User: The target is gamma-glutamylcyclotransferase from Cyanophyceae: MRVFVYGTLKPGERFHQSYCADRLTSAQPAIARGQLFHLSLCGYPAMIVGDRQVRGFLLSFTEPSILSNLDWLEDYDPNSSPELNDYNRQEIEVFDTDGNSLGQAWAYIMNPERVRANGGIDLIDGWWEGNKY

The starting nanobody, numbered sequentially along its chain, is: QVQLQESGGGVVGPGGSLRLACAFSGRNRILIAMAWFRQTPGEERDFVAAINWENYKPSYGDFVEGRFTITRDNAKNTVNLQMNFLKPEDTADYYCAATLERGIPRHQPYWGQGTQVTVSS

Predicted starting complex, target first:
């Protein structure tokens, strides 16, 4: 089970230790297509669908149950309409830093209208650091 | 019950100044951020400024260009927006927003009712 992370779940960020570290089998730098924002009203980032590069990590886990913990953190309900969720979990293609495909991984994607409503600031280099915001 | 009360809107000439205030009330509620947005008829709300309640760092929309300053008053759970060098394009309804810790959707702000700012020559 693999998840692309770009924010508070990245190694060295606020929630990595509590949600990820003890259950990981691997973590590697990765890139996905999209656009990345800092949410000024939330203090954490969001990714939307787009053509730019979002830089993060591909995390691998042994237990499928990790998705339930991450869904709770991201306030994602698979039984809700997508418009009612803050983030929606979907599979996306991820790449290594050389541009080679690493296959599909789960990612949490926000609706652009929600990004605007939360004071989104465009992160043009596709990289978020919690200590900068 | 959460309540946001805006004040300070009004009419001013170009180049003038206004100071908006927003008071948050919410028993046993913990703020993440308070913010200002603005809206003109027929358009989506534009982000003006926010201040983080944990680290006190402000952020601003691009159109602000250093003309506005957001500050907080810790004693009153109040955020202020000092608006200087106002232009006709700053005319809008200004809305206070707040985000709260868990128990309420943390990605959906609570909104005030707005205060009108008019910049006219």
């Amino acid at each position: 089970m693999r998840v692309f992370v770009y924010g508070t779940l990245k190694p060295g960020e606020r929630f990595h230790q509590s949600y990820c570290a003890d259950r990981l089998t691997s973590a590697q730098p990765a890139i996905a297509r999209g656009q990345l924002f800092h949410l000024s009203l939330c203090g954490y980032p969001a990714m939307i669908v787009g053509d730019r590069q979002v830089r993060g990590f591909l995390l691998s886990f042994t237990e499928p149950s990790i998705l339930s913990n991450l869904d709770w953190l991201e306030d994602y309900d698979p039984n809700s309409s997508p418009e009612l969720n803050d983030y929606n979990r979907q599979e996306i293609e991820v790449f290594d830093t050389d541009g080679n495909s690493l296959g599909q991984a789960w990612a949490y994607i926000m609706n652009p209208e929600r990004v605007r409503a939360n004071g989104g600031i465009d992160l043009i280099d596709g990289w978020w650091e919690g200590n900068k915001y | 019950q959460v309540q946001l009360q805006e004040s300070g809107g009004g009419v001013v000439g170009p180049g003038g100044s206004l100071r908006l205030a927003c008071a948050f009330s919410g028993r046993n509620r913990i703020l993440i951020a308070m913010a200002w947005f603005r809206q003109t008829p027929g358009e989506e709300r534009d982000f003006v400024a926010a201040i983080n309640w944990e680290n006190y760092k402000p952020s601003y929309g691009d159109f602000v260009e250093g003309r506005f300053t957001i500050t907080r008053d810790n004693a009153k759970n109040t955020v202020n927006l000092q608006m200087n060098f106002l232009k006709p394009e700053d005319t809008a309804d200004y809305y206070c927003a707040a985000t709260l810790e868990r128990g309420i959707p943390r990605h959906q702000p609570y909104w005030g009712q707005g205060t009108q700012v008019t910049v006219s020559s």

Model: All structures and binding changes here are computed predictions, not measurements.

User: The binder's A50, in CDR2, rests against the target's S40. Is A50E predicted to bind less well than the parent sequence?

Model: Yes, far weaker binding is predicted. No reliable pose emerges, possibly because a long, charged glutamate cannot fit where a methyl group sits.

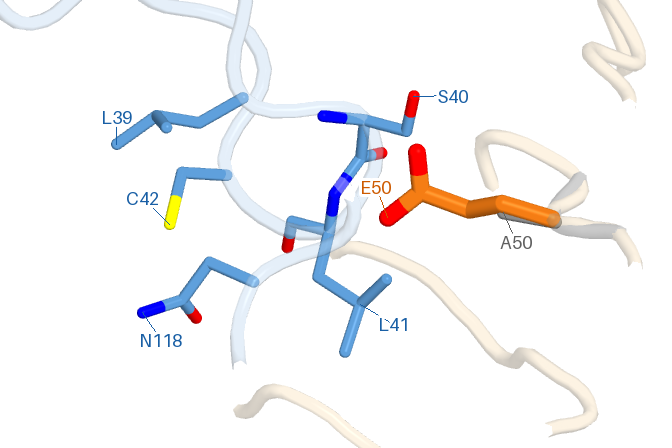
A50E is overlaid on the parent's pose near the target's S40 and L41, with the old side chain gray, the new one orange and target residues blue. Dashes in these pictures mark polar contacts in a single prediction; some don't hold up in repeat predictions, and the text doesn't count them.

User: Imagine instead A50S, at that same contact with S40. How would predicted affinity compare?

Model: Predicted affinity is lower. Serine only grazes the target's S40 and L41, and the binder's S59 loses its hydrogen bond to S40. Even a small polar group seems unwelcome here.

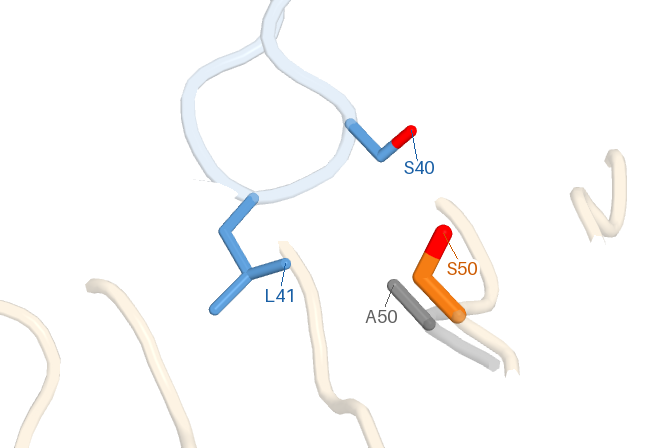
A50S is shown with the target's S40 and L41.

User: The binder's H107, in CDR3, lies against the target's Y44. Should I expect H107Y to boost binding?

Model: No, expect little change. Tyrosine touches both Y44 and C42 on the target, but the binder's I32 and P109 lose contacts, so gains and losses may cancel.

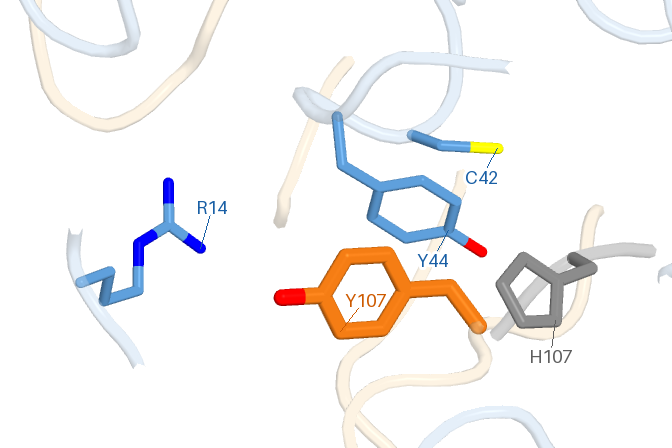
H107Y is shown with the target's R14, C42 and Y44.

User: The binder's N55, in CDR2, hydrogen-bonds to the backbone of the target's Y133. Tell me whether N55I affects predicted binding.

Model: It seems to: predicted binding weakens, and the pose becomes uncertain. Isoleucine's side chain cannot form that hydrogen bond, which may explain the decline.

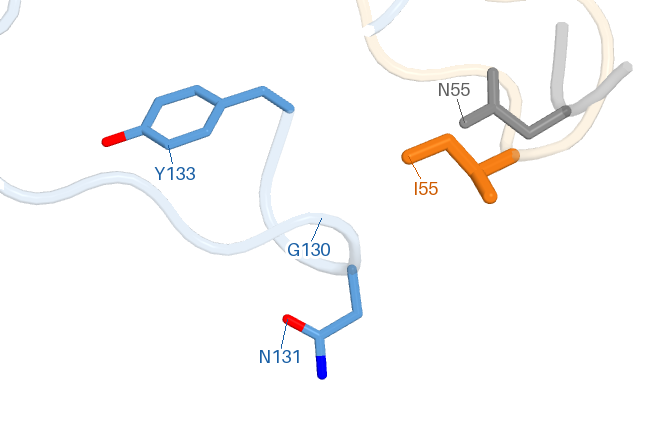
N55I is shown with the target's G130, N131 and Y133.

User: The binder's T99, in CDR3, touches the target's L41 and hydrogen-bonds to its backbone. Does changing it along with N55, as N55R/T99V, strengthen predicted binding?

Model: No, predicted binding gets much weaker, with no dependable pose. Valine lacks threonine's hydroxyl and arginine is much longer than asparagine, so both backbone bonds may suffer, but neither edit can be blamed individually.

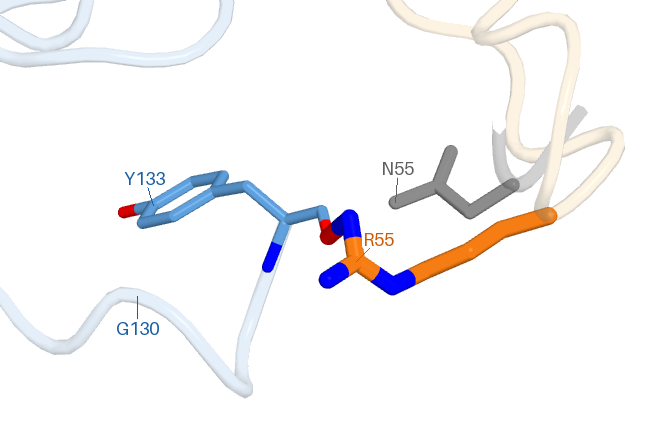
N55R, from the double mutant, is shown with the target's G130 and Y133.

User: The binder's A35, in CDR1, also touches the target's L41. Is A35I expected to bind less well than the parent sequence?

Model: Yes, much weaker binding is expected, and the model finds no convincing pose. Isoleucine suits leucine chemically, so its branched bulk is the likelier problem.

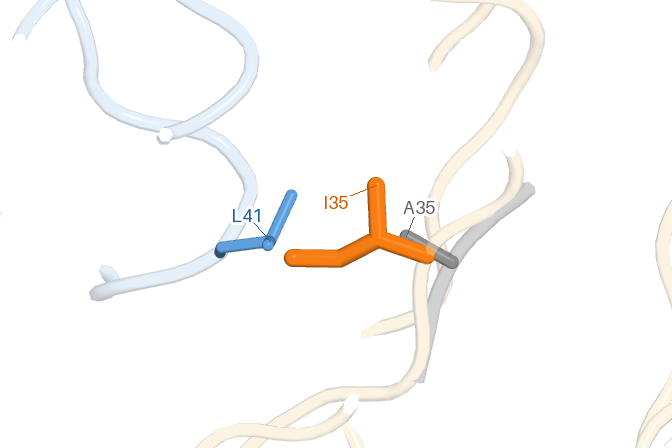
A35I is overlaid on the parent's pose beside the target's L41.

User: In the binder's CDR3, R102 has no consistent target contact, while R106 brushes the target's Y44 and D75. Imagine R102D/R106Y: how would predicted affinity compare?

Model: Predicted affinity is roughly unchanged. D102 also lacks a stable contact, and Y106 settles against the target's D75 and D86. The binder's K57 loses its hydrogen bond to the target's N131 backbone, perhaps offsetting that packing.

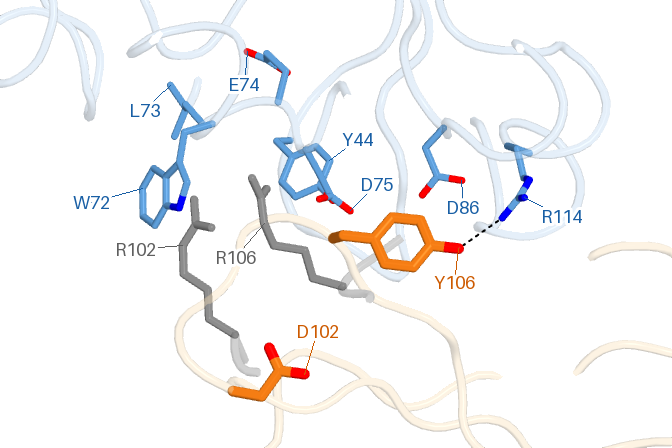
R102D/R106Y is shown with target residues including Y44, D75 and D86.

User: Should I expect R102S, at that same unengaged position, to boost binding?

Model: No, expect about the same binding. Serine makes no lasting contact either, which suggests this side chain contributes little.

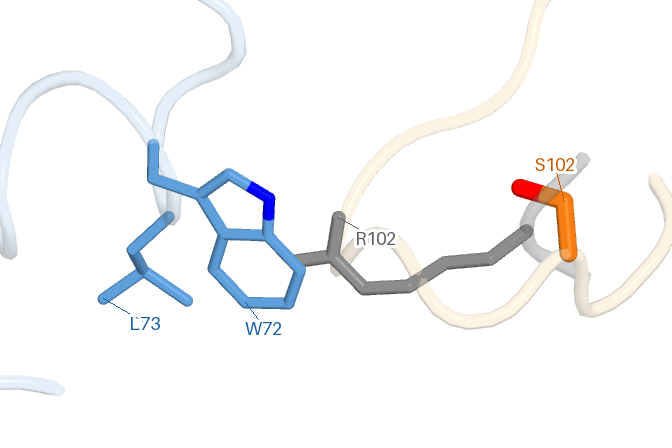
R102S is shown with the target's W72 and L73.

User: Returning to the binder's H107, against the target's Y44, tell me whether H107I affects modelled binding.

Model: It doesn't appear to in the prediction. Isoleucine still touches Y44 and adds a hydrogen bond to it through its own backbone, while the binder's I32 and S59 lose contacts. An aromatic ring seems dispensable here.

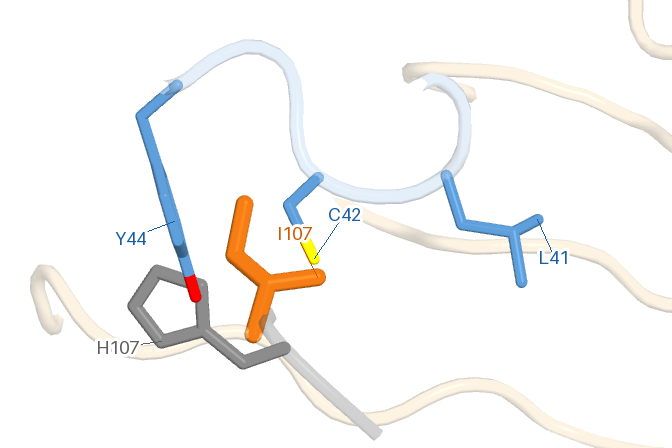
H107I is shown with the target's L41, C42 and Y44.

User: Does A35S/H107Y, altering the binder's contacts with the target's L41 and Y44, strengthen predicted binding?

Model: No, predicted binding gets weaker. The pose moves: S35 hardly reaches L41, the binder's A33 loses it, and Y107 touches the target's C42 and hydrogen-bonds to its R14. Since H107Y alone is neutral, suspicion falls on the polar serine beside leucine, at least in this pairing.

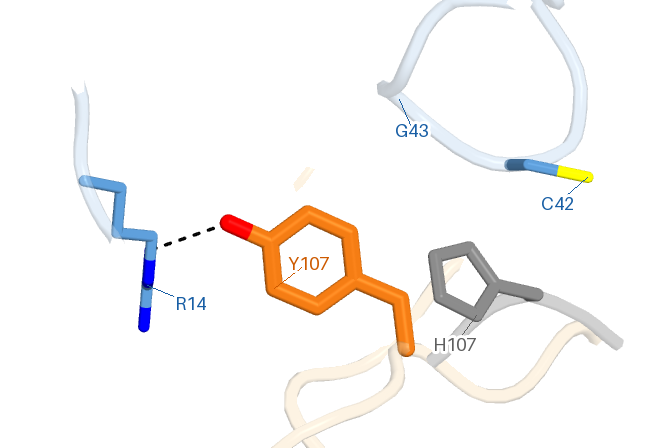
H107Y, from the double mutant, is shown with the target's R14, C42 and G43.

User: The binder's T99 both touches and hydrogen-bonds to the target's L41. Is T99L predicted to bind less well than the parent sequence?

Model: Yes, far weaker binding is predicted, without a trustworthy pose. Leucine removes the hydroxyl and adds bulk, and either could disturb the fit around L41.

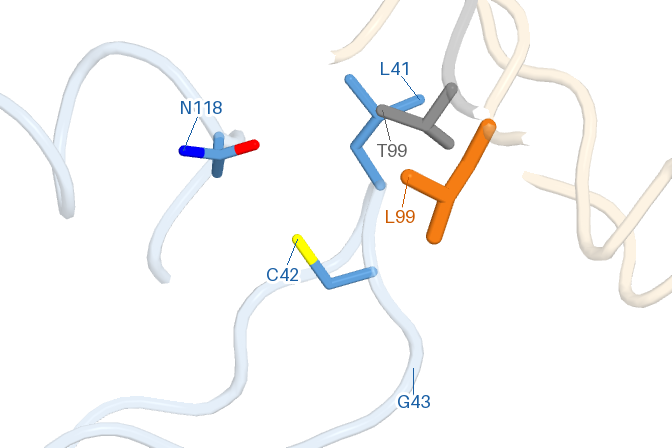
T99L is shown with the target's L41, C42, G43 and N118.

User: The binder's S59, in CDR2, hydrogen-bonds to the target's S40. Imagine S59I: how would predicted affinity compare?

Model: Predicted affinity is higher, and this mutant becomes the parent sequence. Isoleucine lies against the target's S40, I121 and Y133, and the binder's F37 and E44 gain contacts too. Covering that largely nonpolar patch probably outweighs the lost hydrogen bond.

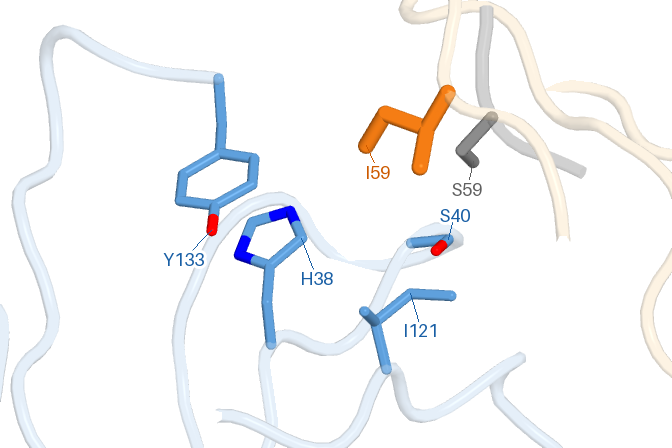
S59I is shown with the target's H38, S40, I121 and Y133.

User: In the binder's CDR3, I104 has no regular target contact and P105 just skims the target's D75. Should I expect I104P/P105H to boost binding?

Model: Yes, a large boost is predicted, and both edits join S59I in the parent sequence. P104 nestles against the target's F15, W72 and L73. H105 hydrogen-bonds to the target's T8 and E74, bonds to Y44 through its backbone, and touches T8, F15, Y44 and L73. The binder's R106 now engages W72, although A35 and I59 lose their contacts with L41 and S40.

Proline may shape the loop against this hydrophobic patch while histidine satisfies nearby polar groups, but their contributions cannot be separated.

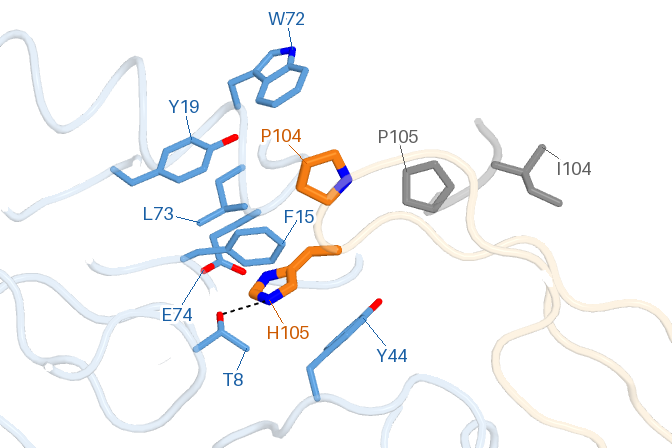
I104P/P105H is shown with the target's T8, F15, Y44, W72, L73 and E74.

User: The binder's I32, in CDR1, touches the target's C42. Tell me whether I32Q affects computed binding.

Model: It doesn't appear to: predicted binding holds steady. Glutamine keeps the C42 contact, so a strictly hydrophobic side chain seems unnecessary.

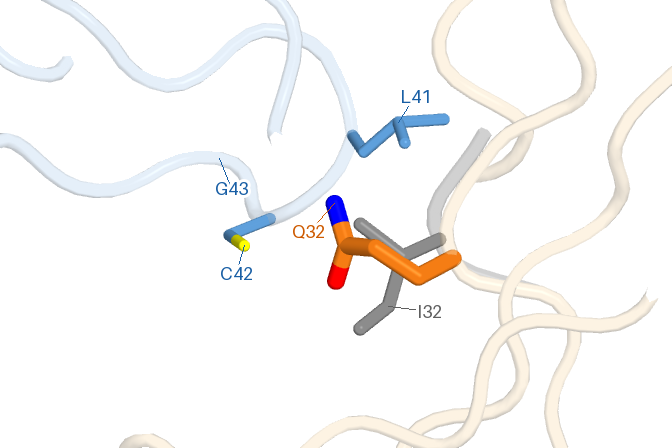
I32Q is shown with the target's L41, C42 and G43.

User: The binder's P104 sits against the target's F15, W72 and L73. Does P104Y strengthen predicted binding?

Model: No, predicted binding gets much weaker. Tyrosine keeps W72 and L73 but loses F15, and the binder's I32 parts from the target's C42. Proline's compact shape or backbone constraint probably matters more than added aromatic surface.

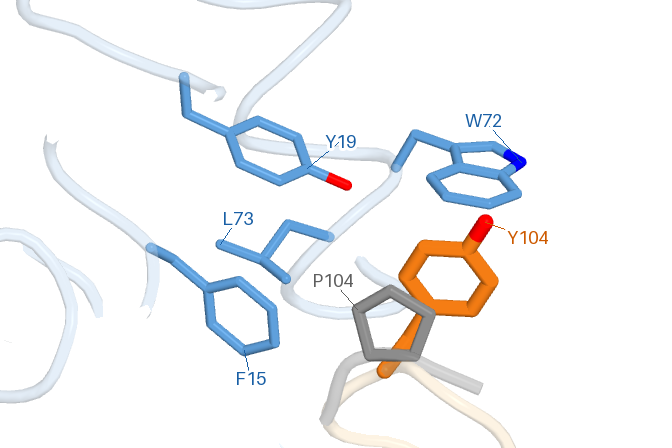
P104Y is shown with the target's F15, Y19, W72 and L73.

User: The binder's T99 still touches the target's L41 and hydrogen-bonds to its backbone. Is T99S expected to bind less well than the parent sequence?

Model: No, better binding is expected, and the edit is kept. Serine preserves both interactions, while the binder's E101 loses a salt bridge to the target's R14. The contacts don't explain the gain, though dropping a methyl while keeping the hydroxyl may ease a tight fit.

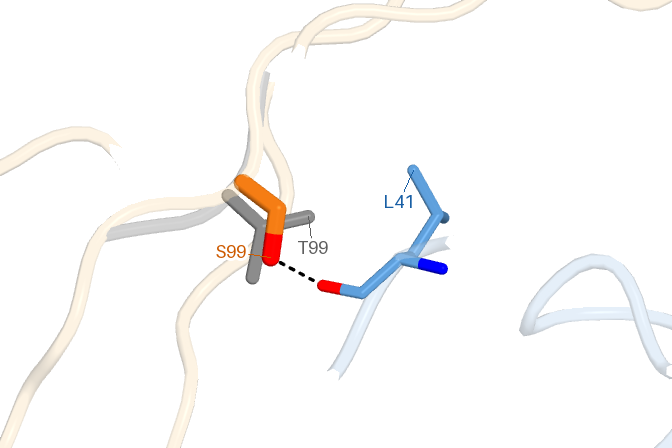
T99S is shown with the target's L41.

User: Which design is best overall, and what does this target want from a binder?

Model: The best carries S59I/T99S/I104P/P105H, with a confidently modelled interface and far better predicted binding than the start: QVQLQESGGGVVGPGGSLRLACAFSGRNRILIAMAWFRQTPGEERDFVAAINWENYKPIYGDFVEGRFTITRDNAKNTVNLQMNFLKPEDTADYYCAASLERGPHRHQPYWGQGTQVTVSS

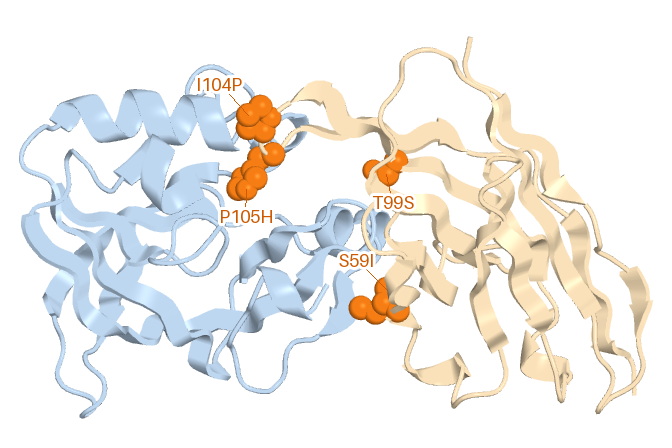
The final complex shows the target in pale blue and the binder in pale orange, with side chains that differ from the start as orange spheres.

Around the target's S40 and L41, the predictions favor small binder residues: alanine at 35 and 50, and serine at 99 to bond to the L41 backbone. They favor hydrophobic isoleucine at 59 against the target's I121 and Y133, and asparagine at 55 for the Y133 backbone. In CDR3 they favor P104 and H105 together, pairing compact packing on the target's F15 and W72 with hydrogen bonds to its T8 and E74.

The binder's F37 and F47 add packing near the target's G119, and its E44 and R106 form salt bridges with the target's R116 and D75, though F37, E44 and F47 go untested. Binder positions 32, 102 and 107 tolerate the substitutions tried. The predictions argue against bulk at 35 or 99, serine or glutamate at 50, isoleucine at 55, and tyrosine at 104.